# Mutating a minibinder against a Nocardia GOLPH3/VPS74 family protein

The target is a GOLPH3/VPS74 family protein from Nocardia.

Target sequence, possibly a single domain: MNLLTGDLMLLLLDELTGHSLTDSTRTPRVLAGAVLLDLIDAGAIRLTGPGDAAKPGRIVVSANRSADPILGDALARIDVAGPMKARAAIEKLSKGLQPKVLHRLADEGLVRVEHHRVLGVFPRTAWVPSEYREELRDRLTPPFAHPDRAVEPRAAALISLLSAADAAPKVFPDRDRREVRQRAKEIAAGDWAAKAAREAVQAVDAALTAAVVLSAAATGSA

Starting binder sequence: PSEEEKELIKKLRPILKEATDYHKEVLGNVAQNGGKATPRQARNIKDLSAIIAISIALIKKLSQ

Modelled complex:
């Protein structure tokens, strides 16, 4: 798949089990960040600057179109909503995105579906990645192995989004976790899409943690 | 705690972790799909909540 969002989804799947390396609230938001970068690269959106009528730093639709179904749907959602901040775009684009990306990866033969169980009783679908996932990981290794070299732009984008989900150490389990995490954060500095994805992830993580604790307390009280 | 109680705690911790992780995953999937749980998702959330609560209570009891 030529999309950053597809490559990011593959990297977030465990190479053996196909289960997500991060939770179901983080993945959609970093995939949405990747879609924004794919749209900018396609010329379909841009950020407003000082010369625009809207406030600077807002996402607006450009004249270009995309034939890609995932990008086309995302662009339509942005077009209807008008100029918006990156975080708002990530929230809007994240809804329903992960299943679309996974099904497209499956249609392209880049993942296969397996049916697993949690605690022996709860059905759970796994999306087991092809060998292409390891090719992607290998292309992302040089920034960690040779930190004195320039980082290739596509690698920088993927690593920045992995940092937003705090998933980079899990992609490189054979490397020192602290070192990988810190290097990924350094690469992510200044990436507006990864920053917006991280902020969205952090806000949802806090709310979901509280909901899990409250659900457990309420059930125990009964 | 006794050796039997220590062994039970060792078995309960992975169960608690797996149930908590999956509970969060299901809640996230509900949120991702417009916030409405299917009947199956609702049952799974309820059952996972019970497993989490029981596991926490048992670990606390056994750790006294």
């Amino acid at each position: 798949m030529n999309l950053l969002t597809g490559d990011l989804m593959l990297l977030l799947l465990d190479e053996l089990t196909g289960h997500s390396l991060t939770d179901s609230t983080r993945t959609p938001r970093v995939l949405a960040g990747a879609v924004l970068l794919d749209l900018i690269d396609a010329g379909a959106i841009r950020l407003t600057g000082p010369g625009d009528a809207a406030k600077p730093g807002r996402i607006v639709v450009s004249a270009n179109r995309s034939a890609d179904p995932i990008l086309g749907d995302a662009l339509a959602r942005i077009d209807v909503a008008g100029p918006m901040k990156a975080r708002a775009a990530i929230e809007k684009l994240s809804k329903g995105l992960q299943p679309k990306v996974l099904h497209r990866l499956a249609d392209e033969g880049l993942v296969r579906v397996e049916h697993h169980r949690v605690l022996g009783v709860f059905p759970r679908t796994a999306w087991v990645p092809s060998e292409y996932r390891e090719e992607l990981r290998d292309r992302l290794t040089p920034p960690f192995a040779h930190p004195d070299r320039a980082v290739e732009p596509r690698a920088a984008a993927l690593i920045s989004l992995l940092s937003a989900a705090d998933a980079a150490p899990k992609v490189f389990p054979d490397r020192d976790r602290r070192e990988v995490r810190q290097r990924a954060k350094e690469i992510a500095a200044g990436d507006w899409a990864a920053k917006a994805a991280r902020e969205a992830v952090q806000a949802v993580d806090a709310a979901l943690t509280a909901a899990v604790v409250l659900s457990a307390a309420a059930t125990g009280s009964a | 705690p006794s050796e039997e109680e220590k062994e039970l705690i060792k078995k309960l911790r992975p169960i608690l972790k797996e149930a908590t992780d999956y509970h969060k995953e299901v809640l996230g999937n509900v949120a991702q799909n417009g916030g409405k749980a299917t009947p199956r998702q609702a049952r799974n959330i309820k059952d996972l909540s019970a497993i989490i609560a029981i596991s926490i209570a048992l670990i606390k009891k056994l750790s006294q």

All structures and effects on binding described here are predicted by computation, and none has been measured in a laboratory.

## Step 1: E25V and Q32R

Together, E25V and Q32R in the binder's first helix are expected to reduce affinity greatly. In the starting design, E25 forms a salt bridge with target R124 and a backbone hydrogen bond to target S24. Binder Q32 rests against the target's P28 and hydrogen bonds to its Q98 and its S24 backbone.

The variant cannot be placed reliably on the target, so its contacts are unknown. Valine cannot form a salt bridge, but either mutation could be responsible. The starting design remains the template, the best design so far, on which each new variant is built.

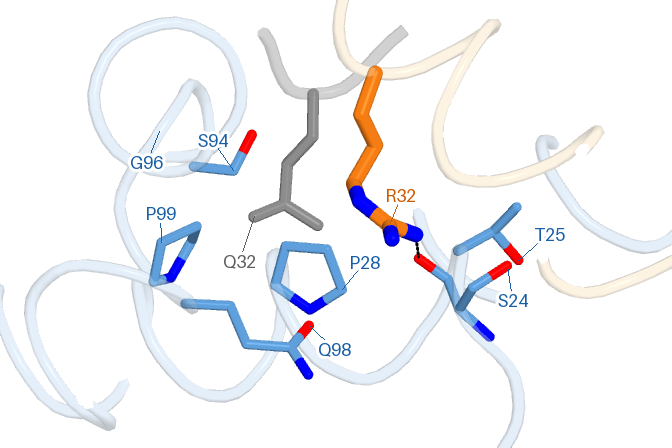
Q32R near target S24, P28, S94, G96 and Q98, with the old side chain in gray, the new one in orange and target residues in blue. Each close-up shows one of several predicted models, with close polar atoms joined by dashes; a bond that most other predictions lack is treated as absent in the text.

## Step 2: E25R

With E25R alone, the design is expected to be a much weaker binder. No dependable binding arrangement emerges. The mutation puts a positive side chain where a negative one pairs with target R124, so attraction probably turns into repulsion. The template keeps E25.

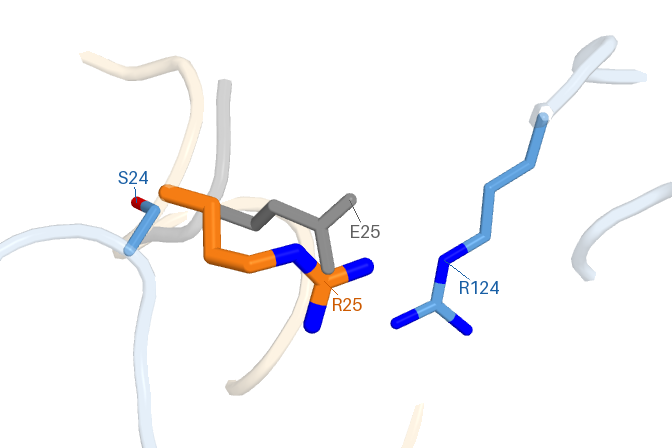
E25R, with the variant laid onto the template's pose, beside target S24 and R124.

## Step 3: K24S and G28T

The first-helix pair K24S and G28T is expected to reduce affinity. In the template, K24 only grazes target V212, and G28 lies just within reach of target S24 and T25. The variant's placement is uncertain, and such faint contacts explain little. A branched threonine might crowd a spot where glycine fits, but its effect cannot be separated from that of K24S. Neither is kept.

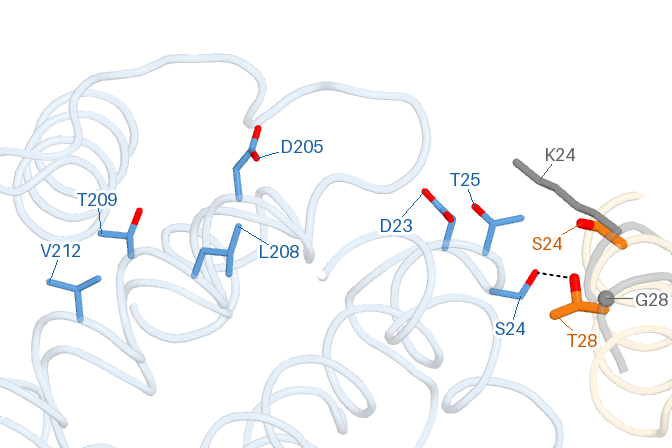
K24S and G28T with nearby target residues, including S24, T25, L208 and V212.

## Step 4: E18I and E25Q

Combining E18I with E25Q, both in the first helix, is expected to reduce affinity sharply. Binder E18 normally lies against target V118 and L119 and hydrogen bonds to the L119 backbone. Isoleucine has no polar group for that bond, while glutamine at position 25 has glutamate's shape without the charge that attracts target R124. Either loss could explain why the variant finds no convincing fit, and the template is unchanged.

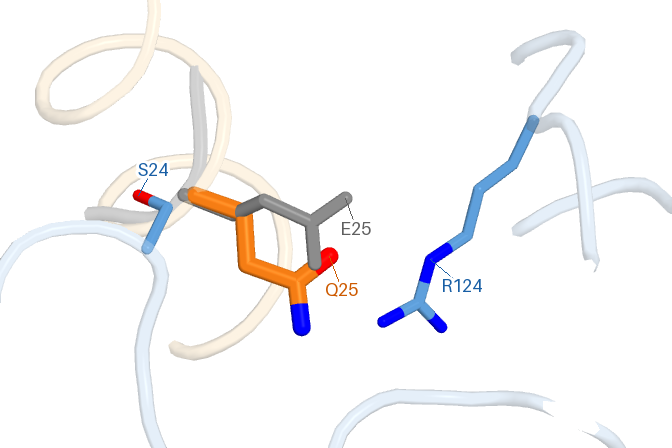
E25Q, with the variant superimposed on the template's pose, next to target S24 and R124.

## Step 5: N44D

N44D, in the second helix, is expected to enhance affinity. Both asparagine and aspartate sit against target F122, so the contacts do not explain the gain. The two are similar in size, and the added negative charge may suit a target strand that also carries R124, although no new salt bridge appears. This variant becomes the template.

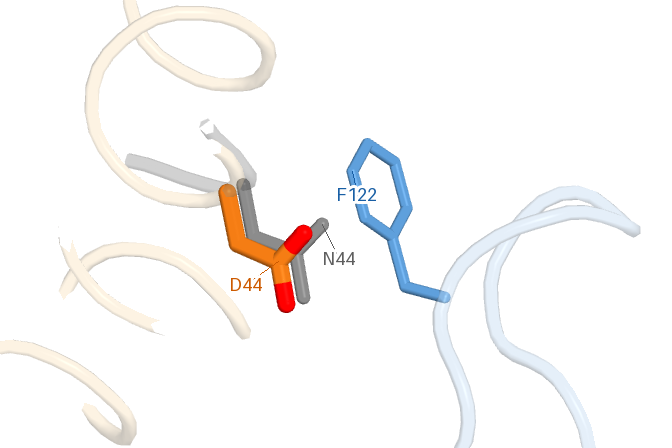
N44D beside target F122.

## Step 6: R40K

Affinity is expected to stay about the same with R40K in the second helix. Lysine keeps arginine's positive charge and its contact with target P123, and adds a hydrogen bond to that residue's backbone. Elsewhere, a hydrogen bond between the backbones of binder Q32 and target G96 disappears. The gain and loss may cancel. The template retains R40.

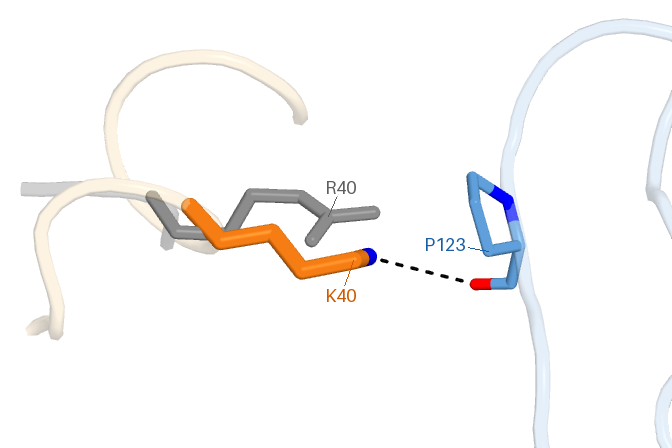
R40K beside target P123.

## Step 7: E18Y

The E18Y variant is expected to be a far weaker binder. Its position on the target is unresolved. Tyrosine might seem a good partner for the nonpolar target residues V118 and L119, but its bulky ring probably cannot reproduce the way glutamate both lies against them and bonds to the L119 backbone. The mutation is dropped.

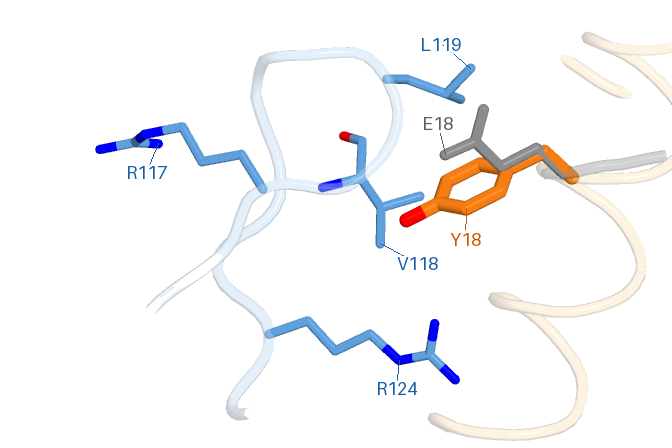
E18Y, with the variant laid onto the template's pose, among target R117, V118, L119 and R124.

## Step 8: E25S

E25S is expected to reduce affinity severely, and it yields no trustworthy model of the complex. Serine can form hydrogen bonds, but it is short and neutral. Since it adds no positive charge, the result suggests that losing the salt bridge to target R124 is costly even without the repulsion proposed in step 2. E25 stays.

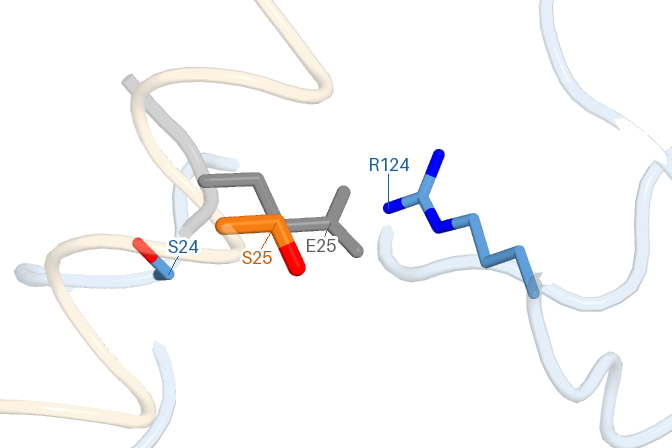
E25S with target S24 and R124.

## Step 9: E18G

A much weaker binder is expected from E18G. No reliable pose is found, and glycine has no side chain to meet target V118 and L119. It also tends to destabilize helices. With both a large and a minimal replacement faring badly, the likely common cause is the loss of glutamate's combined packing and hydrogen bond. The template keeps E18.

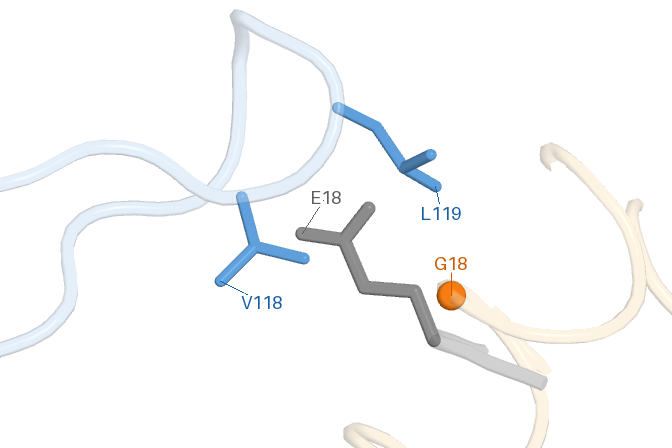
E18G next to target V118 and L119.

## Step 10: Y22F and A31E

Made together in the first helix, Y22F and A31E are expected to enhance affinity. Phenylalanine preserves tyrosine's packing against target V118, F122 and R124, while the hydrogen bond to the target's P123 backbone goes with the hydroxyl group. At position 31, alanine has no lasting contact, whereas glutamate forms a salt bridge with target R29.

The new charge pair is a plausible source of the gain, but neither mutation is tested alone. Both enter the template, joining N44D.

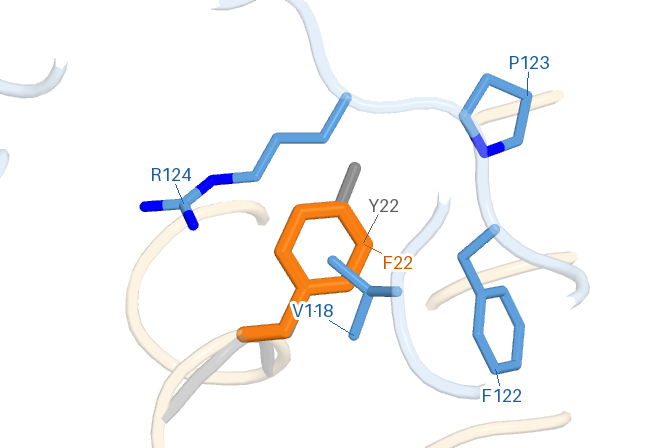
Y22F, with the old binder laid onto the new pose, among target V118, F122, P123 and R124.

## Step 11: Q32M

With Q32M in the first helix, the design is expected to be a stronger binder. In the current template, Q32 touches target P28, hydrogen bonds to target S94 and shares a backbone-to-backbone hydrogen bond with target G96. Methionine gives up the bond to S94, keeps the one to G96, and nestles against the target's P28, S94 and K95.

A flexible, nonpolar side chain may fit well against the proline ring and the carbon chain of the lysine. The binder also shifts: its K24 and L27 now meet target V212, and E25 regains its backbone hydrogen bond to target S24. The benefit may therefore be spread over several sites. Q32M is carried forward.

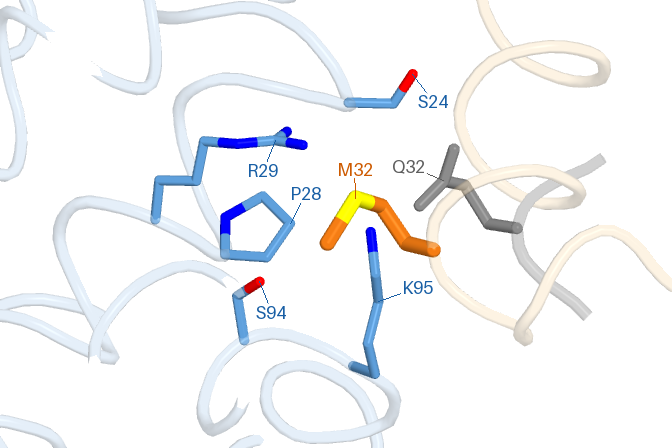
Q32M among target S24, P28, R29, S94 and K95.

## Step 12: E25D and L27R

The first-helix mutations E25D and L27R are expected to leave affinity roughly unchanged. Aspartate, though shorter, keeps both the salt bridge with target R124 and the backbone bond to target S24, supporting the idea that negative charge is what matters here. R27 loses leucine's contact with target V212 and binder I52 leaves target A216, while binder M32 gains a contact with target T25. The pair is not adopted.

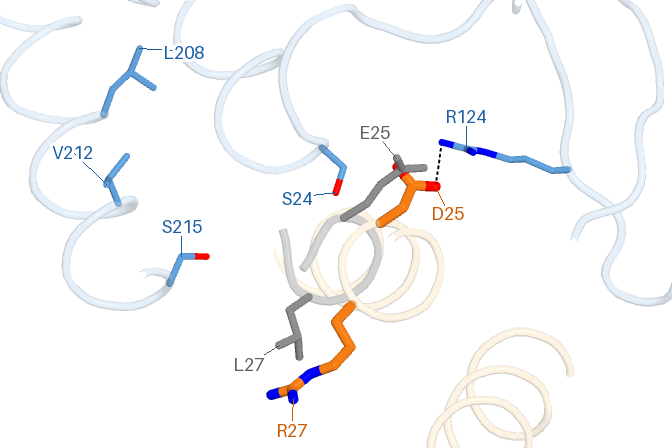
E25D and L27R with target S24, R124, L208, V212 and S215.

## Step 13: I52L

I52L, in the second helix, is expected to reduce affinity. Isoleucine touches target A216, but leucine, which branches differently, finds no stable partner. The binder shifts, so that its K24 and L27 leave target V212, K24 moves to target T219, and M32 exchanges target K95 for T25.

Step 12 loses the A216 contact at no apparent cost, so the wider rearrangement may be the better explanation. The template keeps I52.

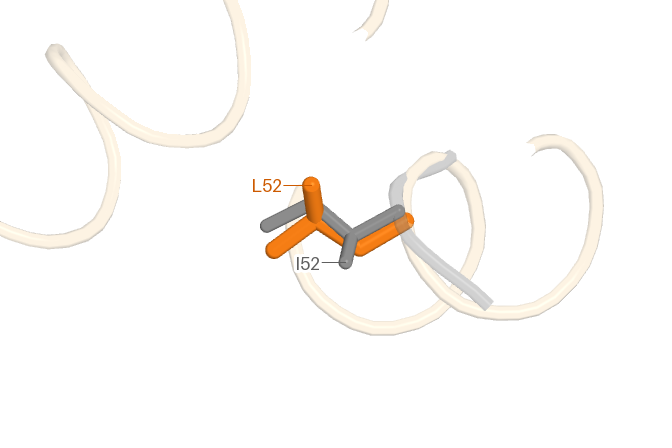
I52L, with the old binder laid onto the new pose and no target residue near enough to be drawn.

## Step 14: L16F

Little change in affinity is expected from L16F in the first helix. Neither side chain makes sustained contact with the target, which may be why the larger ring is tolerated. Binder M32 picks up target T25, while binder L27 and I52 lose target V212 and A216, respectively. L16 remains in the template.

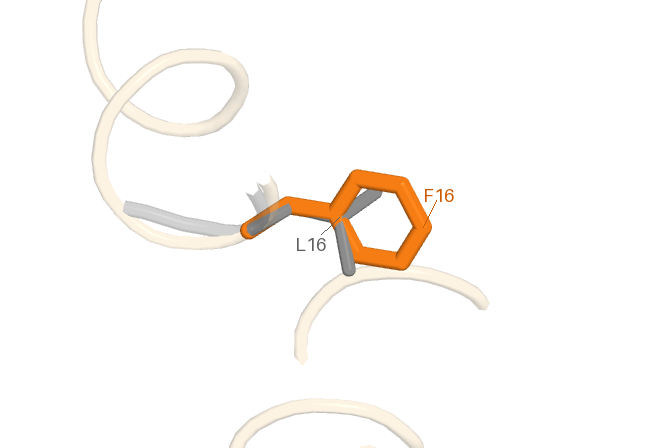
L16F, with the old binder superimposed on the new pose and no target residue within drawing range.

## Step 15: E31D and D44M

The variant with E31D in the first helix and D44M in the second is expected to be a weaker binder. D31 keeps the salt bridge with target R29 and adds both a salt bridge and a backbone hydrogen bond to target K95. M44 lies against target F122, as aspartate does.

These contacts do not account for the decline, a reminder that added interactions need not improve a design. Removing the negative charge gained in step 5 may contribute, but the two mutations are not separated. Neither is kept.

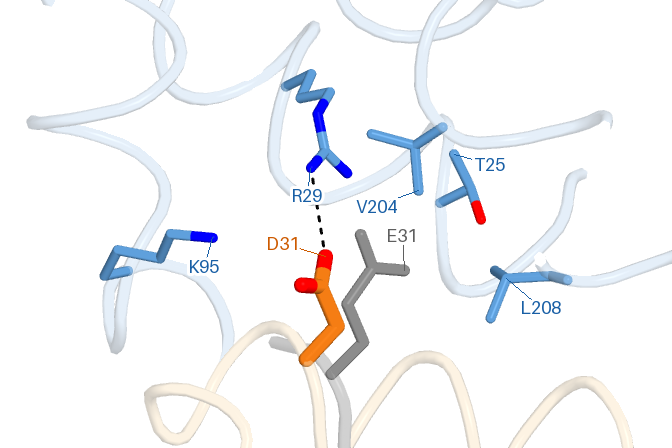
E31D among target T25, R29, K95, V204 and L208.

## The final design

The best design is the template from step 11, carrying Y22F, A31E, Q32M and N44D. It is expected to be a far stronger binder than the starting design, and its interface is predicted with confidence.

Final binder sequence: PSEEEKELIKKLRPILKEATDFHKEVLGNVEMNGGKATPRQARDIKDLSAIIAISIALIKKLSQ

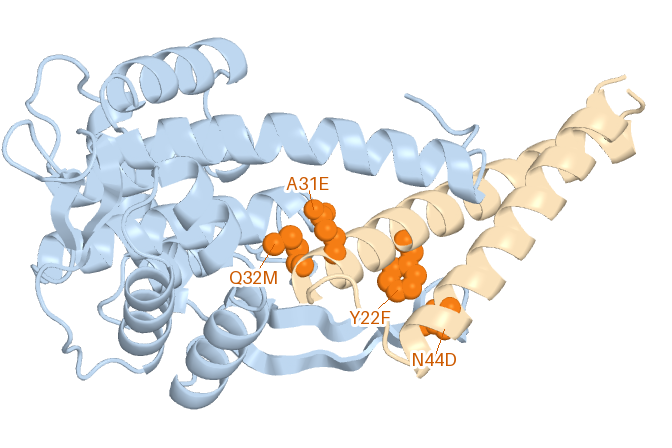
The whole final complex, with the target in pale blue, the binder in pale orange and the side chains that differ from the start as orange spheres.

## What this target wants from a binder

The predictions most clearly favor two acidic residues in the binder's first helix. Position 18 calls for glutamate, which lies against target V118 and L119 and bonds to the L119 backbone. Position 25 calls for a negative charge facing target R124, with aspartate apparently able to replace glutamate. Along the same helix, the best design has an aromatic ring at 22 against target V118, F122 and R124, glutamate at 31 opposite target R29, and methionine at 32 against target P28, S94 and K95.

In the second helix, binder D44, D47, L48 and I51 gather around target F122, with aspartate favored over asparagine at 44. Isoleucine is favored over leucine at 52, near target A216.

The predictions argue against tyrosine or glycine at 18 and against neutral or positive residues at 25. They also disfavor K24S with G28T, and E31D with D44M, though only as pairs.